# Side-chain replacements in a nanobody against a periplasmic heavy metal sensor

The target was the periplasmic heavy metal sensor from Caldithrix sp.

Target sequence: MRISNSVLKHTGLCCTIILFTLVGTILGQPRRRTLPDSSEIGVMVDTLAANLTLSDSVKSKVNRVYFASFTELKKELGGNRDDFRAMRNIRREITEKREKDTMALLNDKQKKAFTKIIEKRHNQMRERMKERRRQF

Starting nanobody, numbered sequentially along the chain: QVQLQESGGGLVQAGGSLRLSCAASGSDISFSLAGWYRQAPGKQRELVAAINIIDDAIYANSVKGRFTISRDNAANTVYLQMNSLKPEDTAVYYCNVNENFGFFLTGDYWGQGTQVTVSS

Co-folded model of the target and the binder:
């Protein structure tokens, strides 16, 4: 019954993503240095669906939101390498839109949990910014 | 670092009950998918029960109605209440906590396991 190990297989892919973190020209990014590939985005959506008990219909819509969002982010960051403030603002705006669009698909119980996930994410980003400043 | 400490295993007669505990440190289980898996000698690890961050639970068919997974967020601990135990439930039971939150790829954590032995 190896098909019951889907969580373990997806987690293995997540660990690989951590190993490919690169130092780029975009400082202040989340703890990961590169944008996720298609497989990694799929794992992100599968994990969210499991954690929030998303129906197949809602999961499919969230999948489209996430893929579209990261495709747009990849395109925008590739085009604005020389203006770090603009790139930071673009990343924030695209992330906030992804979160807003996802929230609109959720019921009240799921929204409360997703809000806490978002808050945890924002706190982690603030901690990473503090760590970077301390190094210099 | 995330650490998971299982306890509550042991030897019990068929029909008896045990309560497994998984105390987590370094991870907030209120924002995690948590579960129990088991592995009998010579068999592959199988899902027993899982609970998500909105307290929805799923169970393997073989344990439905007998086992209950629960979470105490204040104690940062996941429980598996096992009632009406059968010799077929004999296995090493593993706690699993997964912290992947969509665009966060943080980790998949396992305890070292606790032995449950159910005698006839």
């Amino acid at each position: 019954m190896r098909i019951s190990n889907s969580v373990l297989k997806h987690t293995g892919l997540c660990c690989t993503i951590i190993l490919f973190t690169l130092v780029g020209t975009i400082l202040g990014q989340p703890r990961r240095r590169t944008l996720p590939d298609s497989s990694e985005i799929g794992v992100m959506v599968d994990t969210l669906a499991a954690n929030l008990t998303l129906s197949d219909s809602v999961k499919s819509k969230v999948n489209r939101v996430y893929f579209a969002s990261f495709t747009e982010l990849k395109k925008e960051l590739g085009g604005n390498r020389d203006d770090f403030r603009a790139m930071r603002n673009i990343r924030r705006e695209i992330t906030e839109k992804r979160e807003k669009d996802t929230m609109a698909l959720l019921n009240d119980k799921q929204k409360k949990a997703f809000t806490k996930i978002i808050e945890k994410r924002h706190n982690q980003m603030r901690e990473r910014m503090k760590e970077r400043r301390r190094q210099f | 670092q995330v650490q998971l400490q299982e306890s509550g295993g042991g030897l019990v007669q068929a029909g008896g009950s045990l309560r497994l505990s998984c105390a987590a440190s370094g991870s907030d289980i209120s924002f995690s998918l948590a579960g129990w898996y088991r592995q009998a000698p010579g068999k592959q690890r199988e899902l027993v029960a899982a609970i998500n961050i909105i307290d929805d639970a799923i169970y393997a068919n073989s344990v439905k109605g007998r086992f209950t997974i629960s979470r105490d967020n204040a104690a940062n601990t996941v429980y598996l209440q096992m009632n009406s135990l059968k010799p077929e439930d004999t296995a090493v039971y593993y706690c699993n906590v997964n912290e992947n939150f969509g665009f966060f790829l943080t980790g998949d954590y396992w305890g070292q396991g606790t032995q449950v032995t159910v005698s006839s």

All structures and outcomes described here were predicted by computer, and none was tested experimentally.

(1) The replacement L33→I in the nanobody's CDR1 left predicted affinity about the same. L33 had only grazed target A50 and N51, whereas isoleucine rested against both in a shifted pose. The closer contact brought no clear advantage, so the starting design remained the baseline.

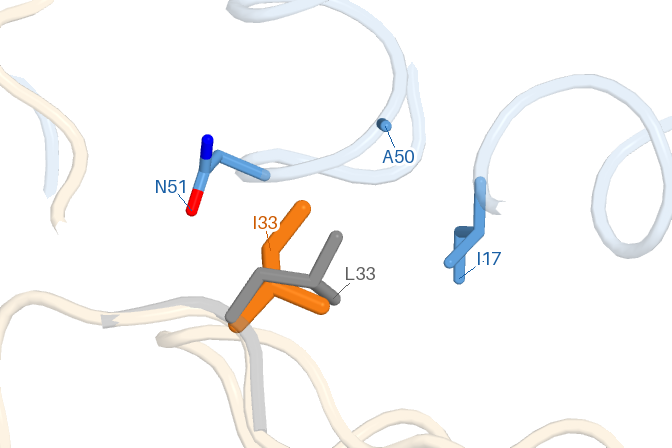
L33→I near target I17, A50 and N51, with the old binder overlaid on the new pose (old side chain gray, new one orange, target residues blue). Here and below, any dashes link polar atoms that lie close in one sampled model; the text follows the consensus of the predictions, so the two can differ.

(2) With G102→V in CDR3, the variant came out level with the baseline in the prediction. Glycine had brushed target M44; valine instead lay against target R121. As the pose moved, binder E99 and F101 reached target K120, while binder I54 lost its packing with target L52. Gains and losses may have cancelled, and glycine was kept.

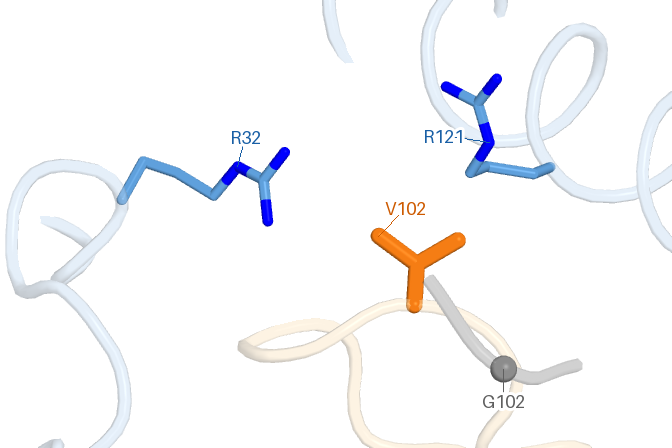
G102→V near target R32 and R121, with the old binder overlaid on the new pose.

(3) Combining N52→Q in CDR2 with F103→W in CDR3 was expected to reduce affinity sharply. N52 had hydrogen-bonded to target T53 and to the backbone of A50 and N51, while F103 had packed against target M44 and R121. The variant could not be placed reliably on the target and was discarded. Glutamine's extra length may have spoiled the hydrogen bonds, or tryptophan may have been too bulky.

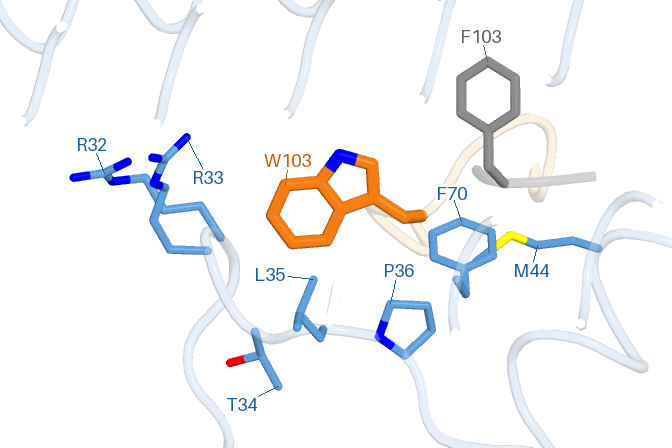
F103→W among target R32, R33, T34, L35, P36, M44 and F70.

(4) F103→V alone made no appreciable difference to predicted affinity. In a shifted pose, valine kept the contact with target R121 but gave up M44. A smaller hydrophobic side chain apparently sufficed in this background, although the baseline retained phenylalanine.

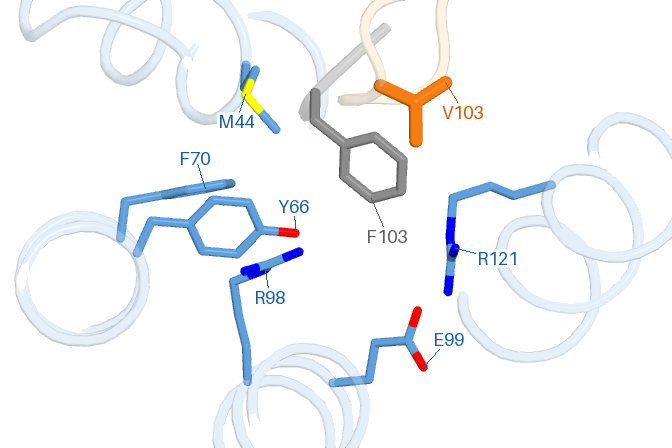
F103→V with target M44, Y66, F70, R98, E99 and R121.

(5) The CDR3 pair N98→Y and F104→G came out ahead in the prediction. N98 had scarcely reached target T11 and T47, but tyrosine, with its ring and hydroxyl, both packed against T47 and hydrogen-bonded to it. Position 104 exchanged packing on target R121 for a backbone hydrogen bond to R128. The pose shifted, bringing binder F101 against target K120, R121 and Q124. Glycine's flexibility may have let the loop resettle, though neither replacement was tested alone. Both entered the baseline.

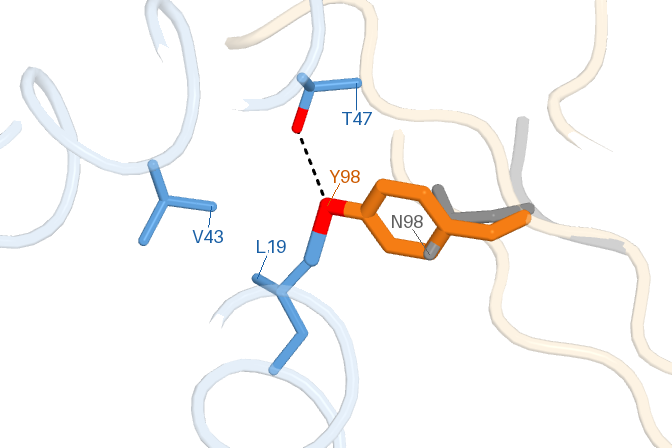
N98→Y near target L19, V43 and T47, with the old binder overlaid on the new pose.

(6) S32→A in CDR1 was expected to leave affinity essentially unchanged. Although the pose moved, serine and alanine each made only glancing contact with target N51, suggesting that the hydroxyl contributed little. The replacement was not carried forward.

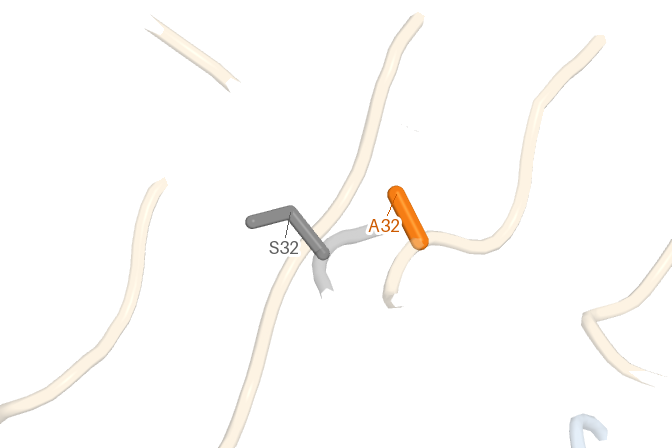
S32→A, with no target residue close enough to be drawn.

(7) The variant carrying F101→V and D108→L in CDR3 fell far behind in the prediction. F101 had nestled among target I117, K120, R121 and Q124, whereas D108 had no consistent partner. No dependable binding pose emerged, and the baseline stood. Removing a broad ring from that helical surface was a plausible cause, but the loss of charge at 108 could also have mattered.

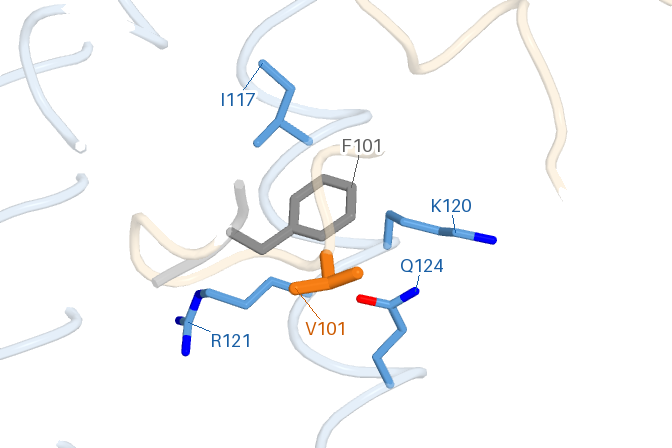
F101→V beside target I117, K120, R121 and Q124, with the variant overlaid on the earlier pose.

(8) E99→Q with G104→S, both in CDR3, finished about even with the baseline in the prediction. Position 99 lost a faint contact with target Q124, and position 104 went from a backbone hydrogen bond with target R128 to merely grazing it. In the altered pose, binder F103 also lost its packing against target F70 and its backbone bond to R128. These losses did not explain the unchanged outcome. Neither replacement was kept.

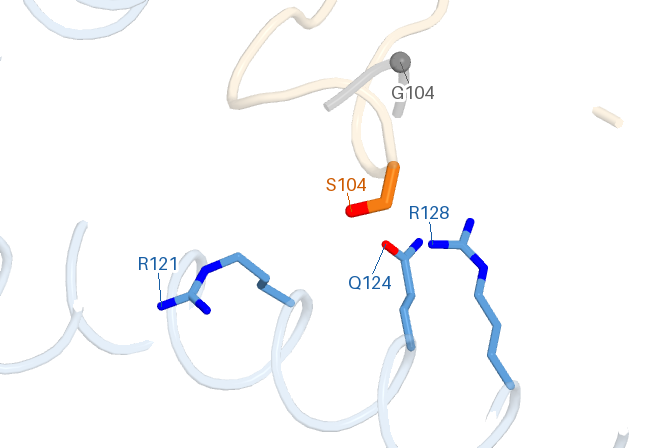
G104→S near target R121, Q124 and R128, with the old binder overlaid on the new pose.

(9) A57→L in CDR2 together with F103→G was expected to reduce affinity greatly. Position 57 made no lasting target contact in either form. F103 had packed against target F70 and bonded through its backbone to R128, but glycine only skimmed M44. As the pose changed, binder F101 lost target I117 and binder L105 lost target M125. Since valine had been tolerated earlier, removing the hydrophobic side chain at 103 altogether seemed the likelier cause, though it was not isolated. The variant was dropped.

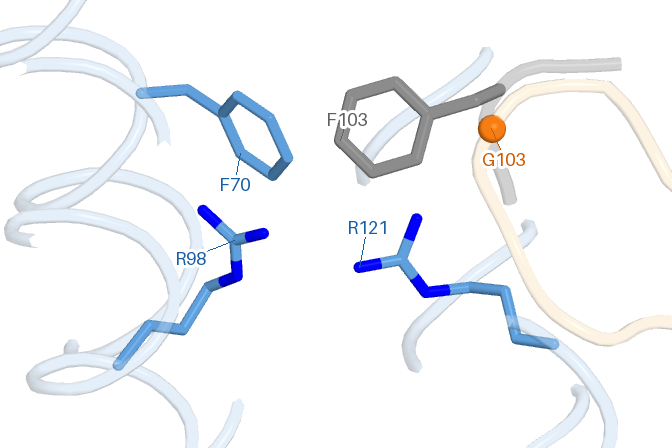
F103→G with target F70, R98 and R121.

(10) F31→L in CDR1 together with N100→D in CDR3 was expected to enhance affinity. Leucine kept phenylalanine's contact with target K120, though not K116. Aspartate still lay against target T47 and added a salt bridge and a backbone hydrogen bond to R121. In the shifted pose, binder E99 formed a salt bridge with target K120, while binder F101 lost its packing against I117, K120 and R121. Matching acidic side chains to this basic helix may have outweighed those losses, although leucine's share could not be separated. The pair joined the baseline.

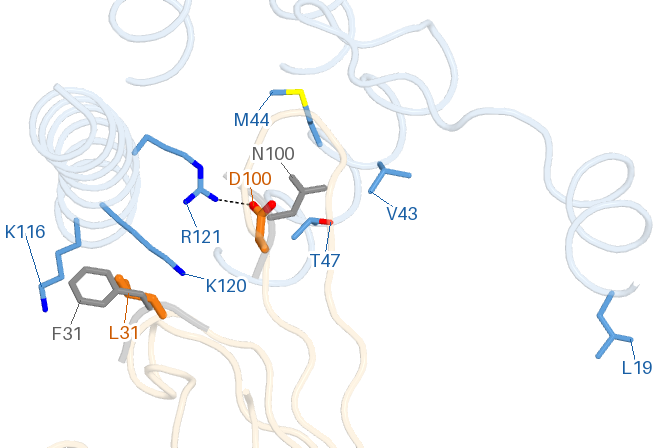
N100→D and F31→L with target L19, V43, M44, T47, K116, K120 and R121.

(11) The single replacement F101→L came out ahead in the prediction. By this stage the ring made only marginal contact with target R121 and Q124; with leucine, the backbone at 101 hydrogen-bonded to Q124. The pose moved, and binder I53 lost packing against target L52 and A113. Leucine perhaps let the backbone approach once the ring had little to do. The earlier valine had differed in being shorter, paired with another replacement and introduced while the ring was well packed. L101 became part of the baseline.

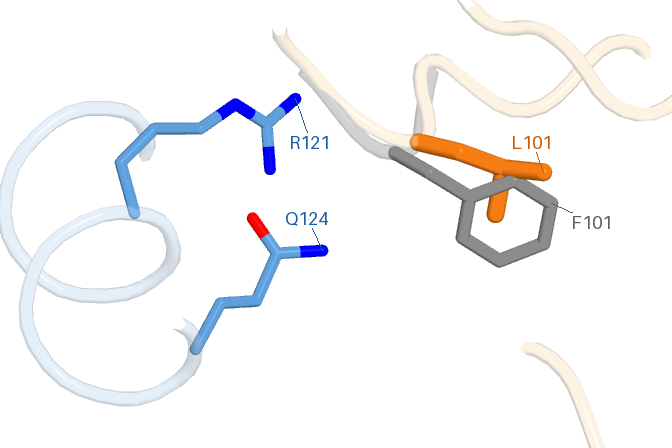
F101→L near target R121 and Q124, with the old binder overlaid on the new pose.

(12) L31→E with F103→T landed far behind the baseline in the prediction. In that baseline, L31 lay against target K116 and K120, and F103 against target M125. The variant had no reliable pose and was set aside. Both replacements made a hydrophobic contact residue polar. Glutamate might seem suited to lysines, but leucine may have been using their hydrocarbon stems, where a charge would fit poorly.

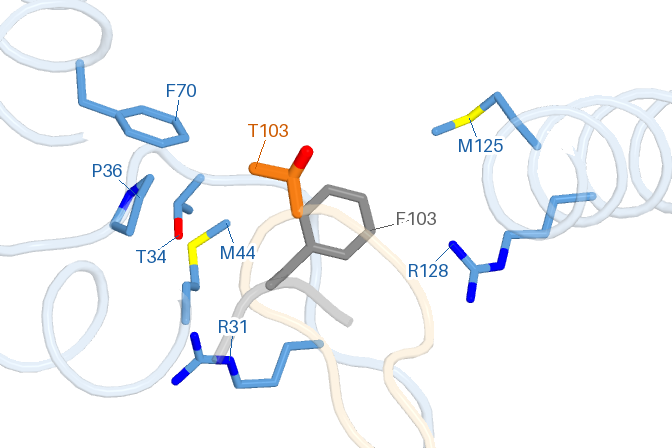
F103→T among target R31, T34, P36, M44, F70, M125 and R128.

(13) The neighboring CDR3 replacements G104→S and L105→P were expected to reduce affinity substantially. G104 had lightly touched target E40, V43 and M44, while serine found no stable contact. Proline packed against E40 and V43, whereas L105 had only brushed target R31. However, the pose shift cost binder I53 its backbone bond to target N51, despite new contact with A113, and binder D100 lost its T47 packing and its backbone bond to R121. A stiffer loop may have displaced these interactions, and the baseline was retained.

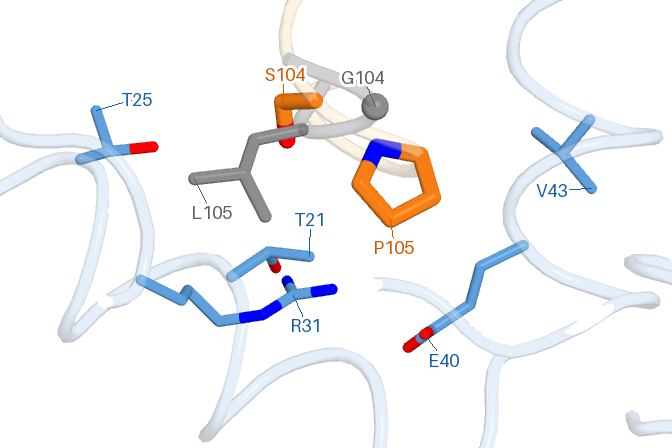
L105→P and G104→S near target T21, T25, R31, E40 and V43, with the old binder overlaid on the new pose.

(14) Pairing L31→N with I54→R in CDR2 put the variant far behind in the prediction. L31 had rested on target K116 and K120, while I54 had packed against target L52 and K109 and made a backbone hydrogen bond to K109. No trustworthy pose was found, and neither replacement was adopted. Arginine could have been repelled by K109, and asparagine may have lacked the nonpolar surface used at 31.

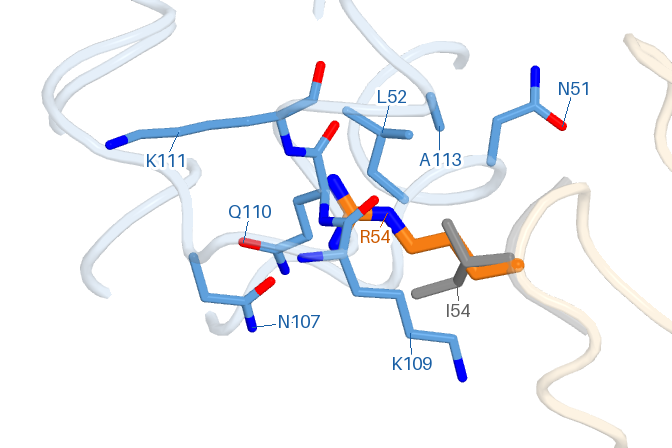
I54→R near target N51, L52, N107, K109, Q110, K111 and A113, with the variant overlaid on the earlier pose.

(15) L33→I combined with G104→S was expected to reduce affinity markedly. Isoleucine tightened a weak contact with target N51, and position 104 traded light contacts with target E40, V43 and M44 for a backbone bond to R128. The shifted pose added contacts at binder I53, D100 and L101, but broke the salt bridges from binder E99 and D100 to target K120 and R121, along with D100's backbone bond. Each replacement had appeared in a neutral variant before those bridges existed, which suggested that their cost depended on the background. The baseline did not change.

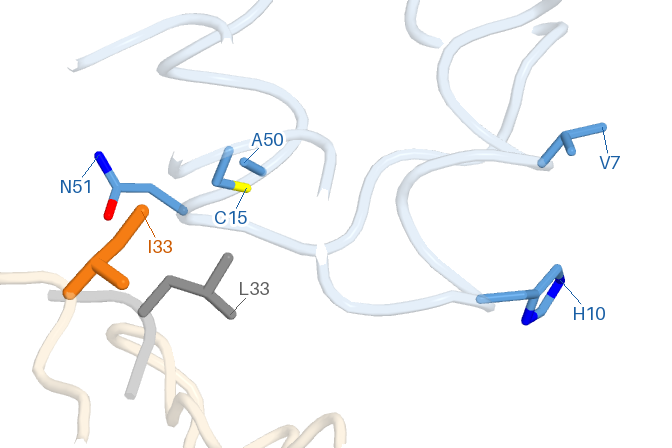
L33→I with target V7, H10, C15, A50 and N51.

(16) With I53→Q in CDR2 and D108→Y, the variant came out far behind in the prediction. I53 had packed against target N51 and I117 and shared a backbone-to-backbone hydrogen bond with N51, whereas D108 had no regular contact. The variant's position on the target was uncertain, and it was rejected. Polar glutamine may have suited I117 poorly, but both variants that replaced D108 fared badly, so an indirect role for that aspartate remained possible.

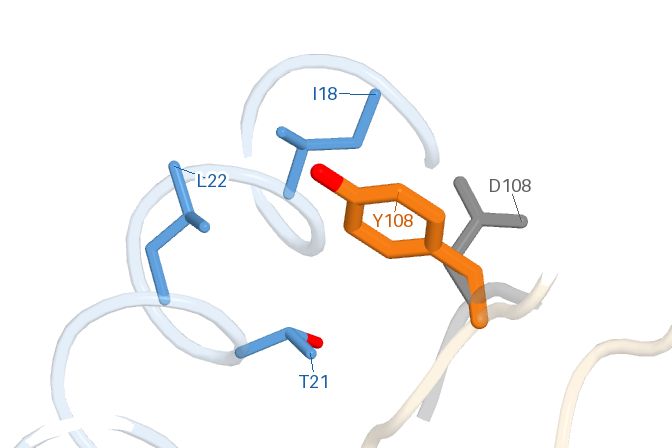
D108→Y near target I18, T21 and L22, with the variant overlaid on the earlier pose.

(17) I54→L with T106→N in CDR3 was expected to reduce affinity by a wide margin. Leucine preserved isoleucine's contacts with target L52 and K109, and asparagine still grazed target V43, though no longer T47. These local changes explained little. The pose shift may have mattered more: binder I53 and D100 lost their backbone bonds to target N51 and R121, despite extra packing by binder I53 and D56. The baseline was kept.

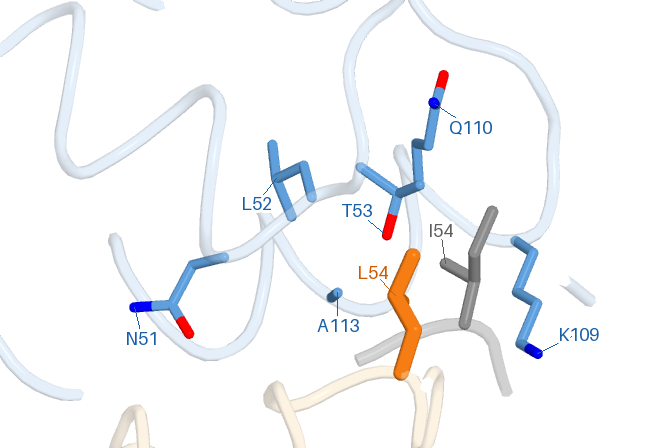
I54→L with target N51, L52, T53, K109, Q110 and A113.

The best design overall was variant 11, which carried F31→L, N98→Y, N100→D, F101→L and F104→G. It came out far ahead of the starting nanobody in the prediction, with a confidently modelled interface.

Final sequence: QVQLQESGGGLVQAGGSLRLSCAASGSDISLSLAGWYRQAPGKQRELVAAINIIDDAIYANSVKGRFTISRDNAANTVYLQMNSLKPEDTAVYYCNVYEDLGFGLTGDYWGQGTQVTVSS

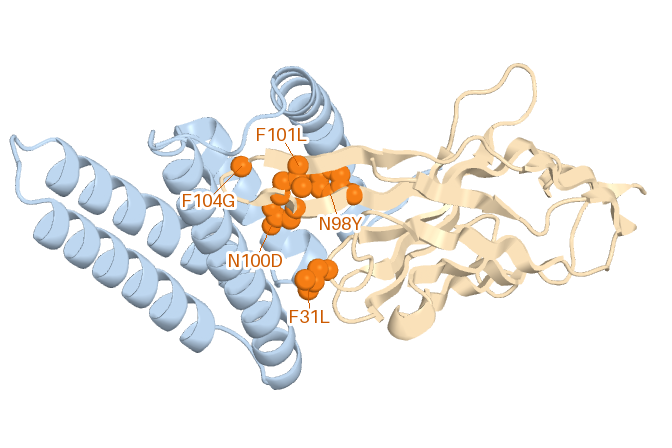
The final complex, with the target pale blue, the binder pale orange and the side chains that differ from the start as orange spheres.

The predictions favored keeping CDR2 intact. Short polar side chains at binder N52 and D56 supplied hydrogen bonds around target A50, N51 and T53, while hydrophobic I53 and I54 covered target N51, I117, L52 and K109. In CDR1, they favored a nonpolar residue at 31, lying along target K116 and K120.

In CDR3, the preferred arrangement set acidic E99 and D100 opposite target K120 and R121, leucine at 101 with its backbone bonded to target Q124, and a hydrophobic residue at 103 against target M125. Y98 and G104 were favored as a pair, although neither was a main contact in the final model.

The predictions disfavored variants with polar residues at 31, 53 or 54, glutamine at 52, glycine, threonine or tryptophan at 103, or a replaced D108. All of these were tested in pairs, so individual blame remained uncertain. Even conservative replacements fared badly when the pose lost the salt bridges or the backbone bonds of binder I53 and D100, whatever packing was gained elsewhere.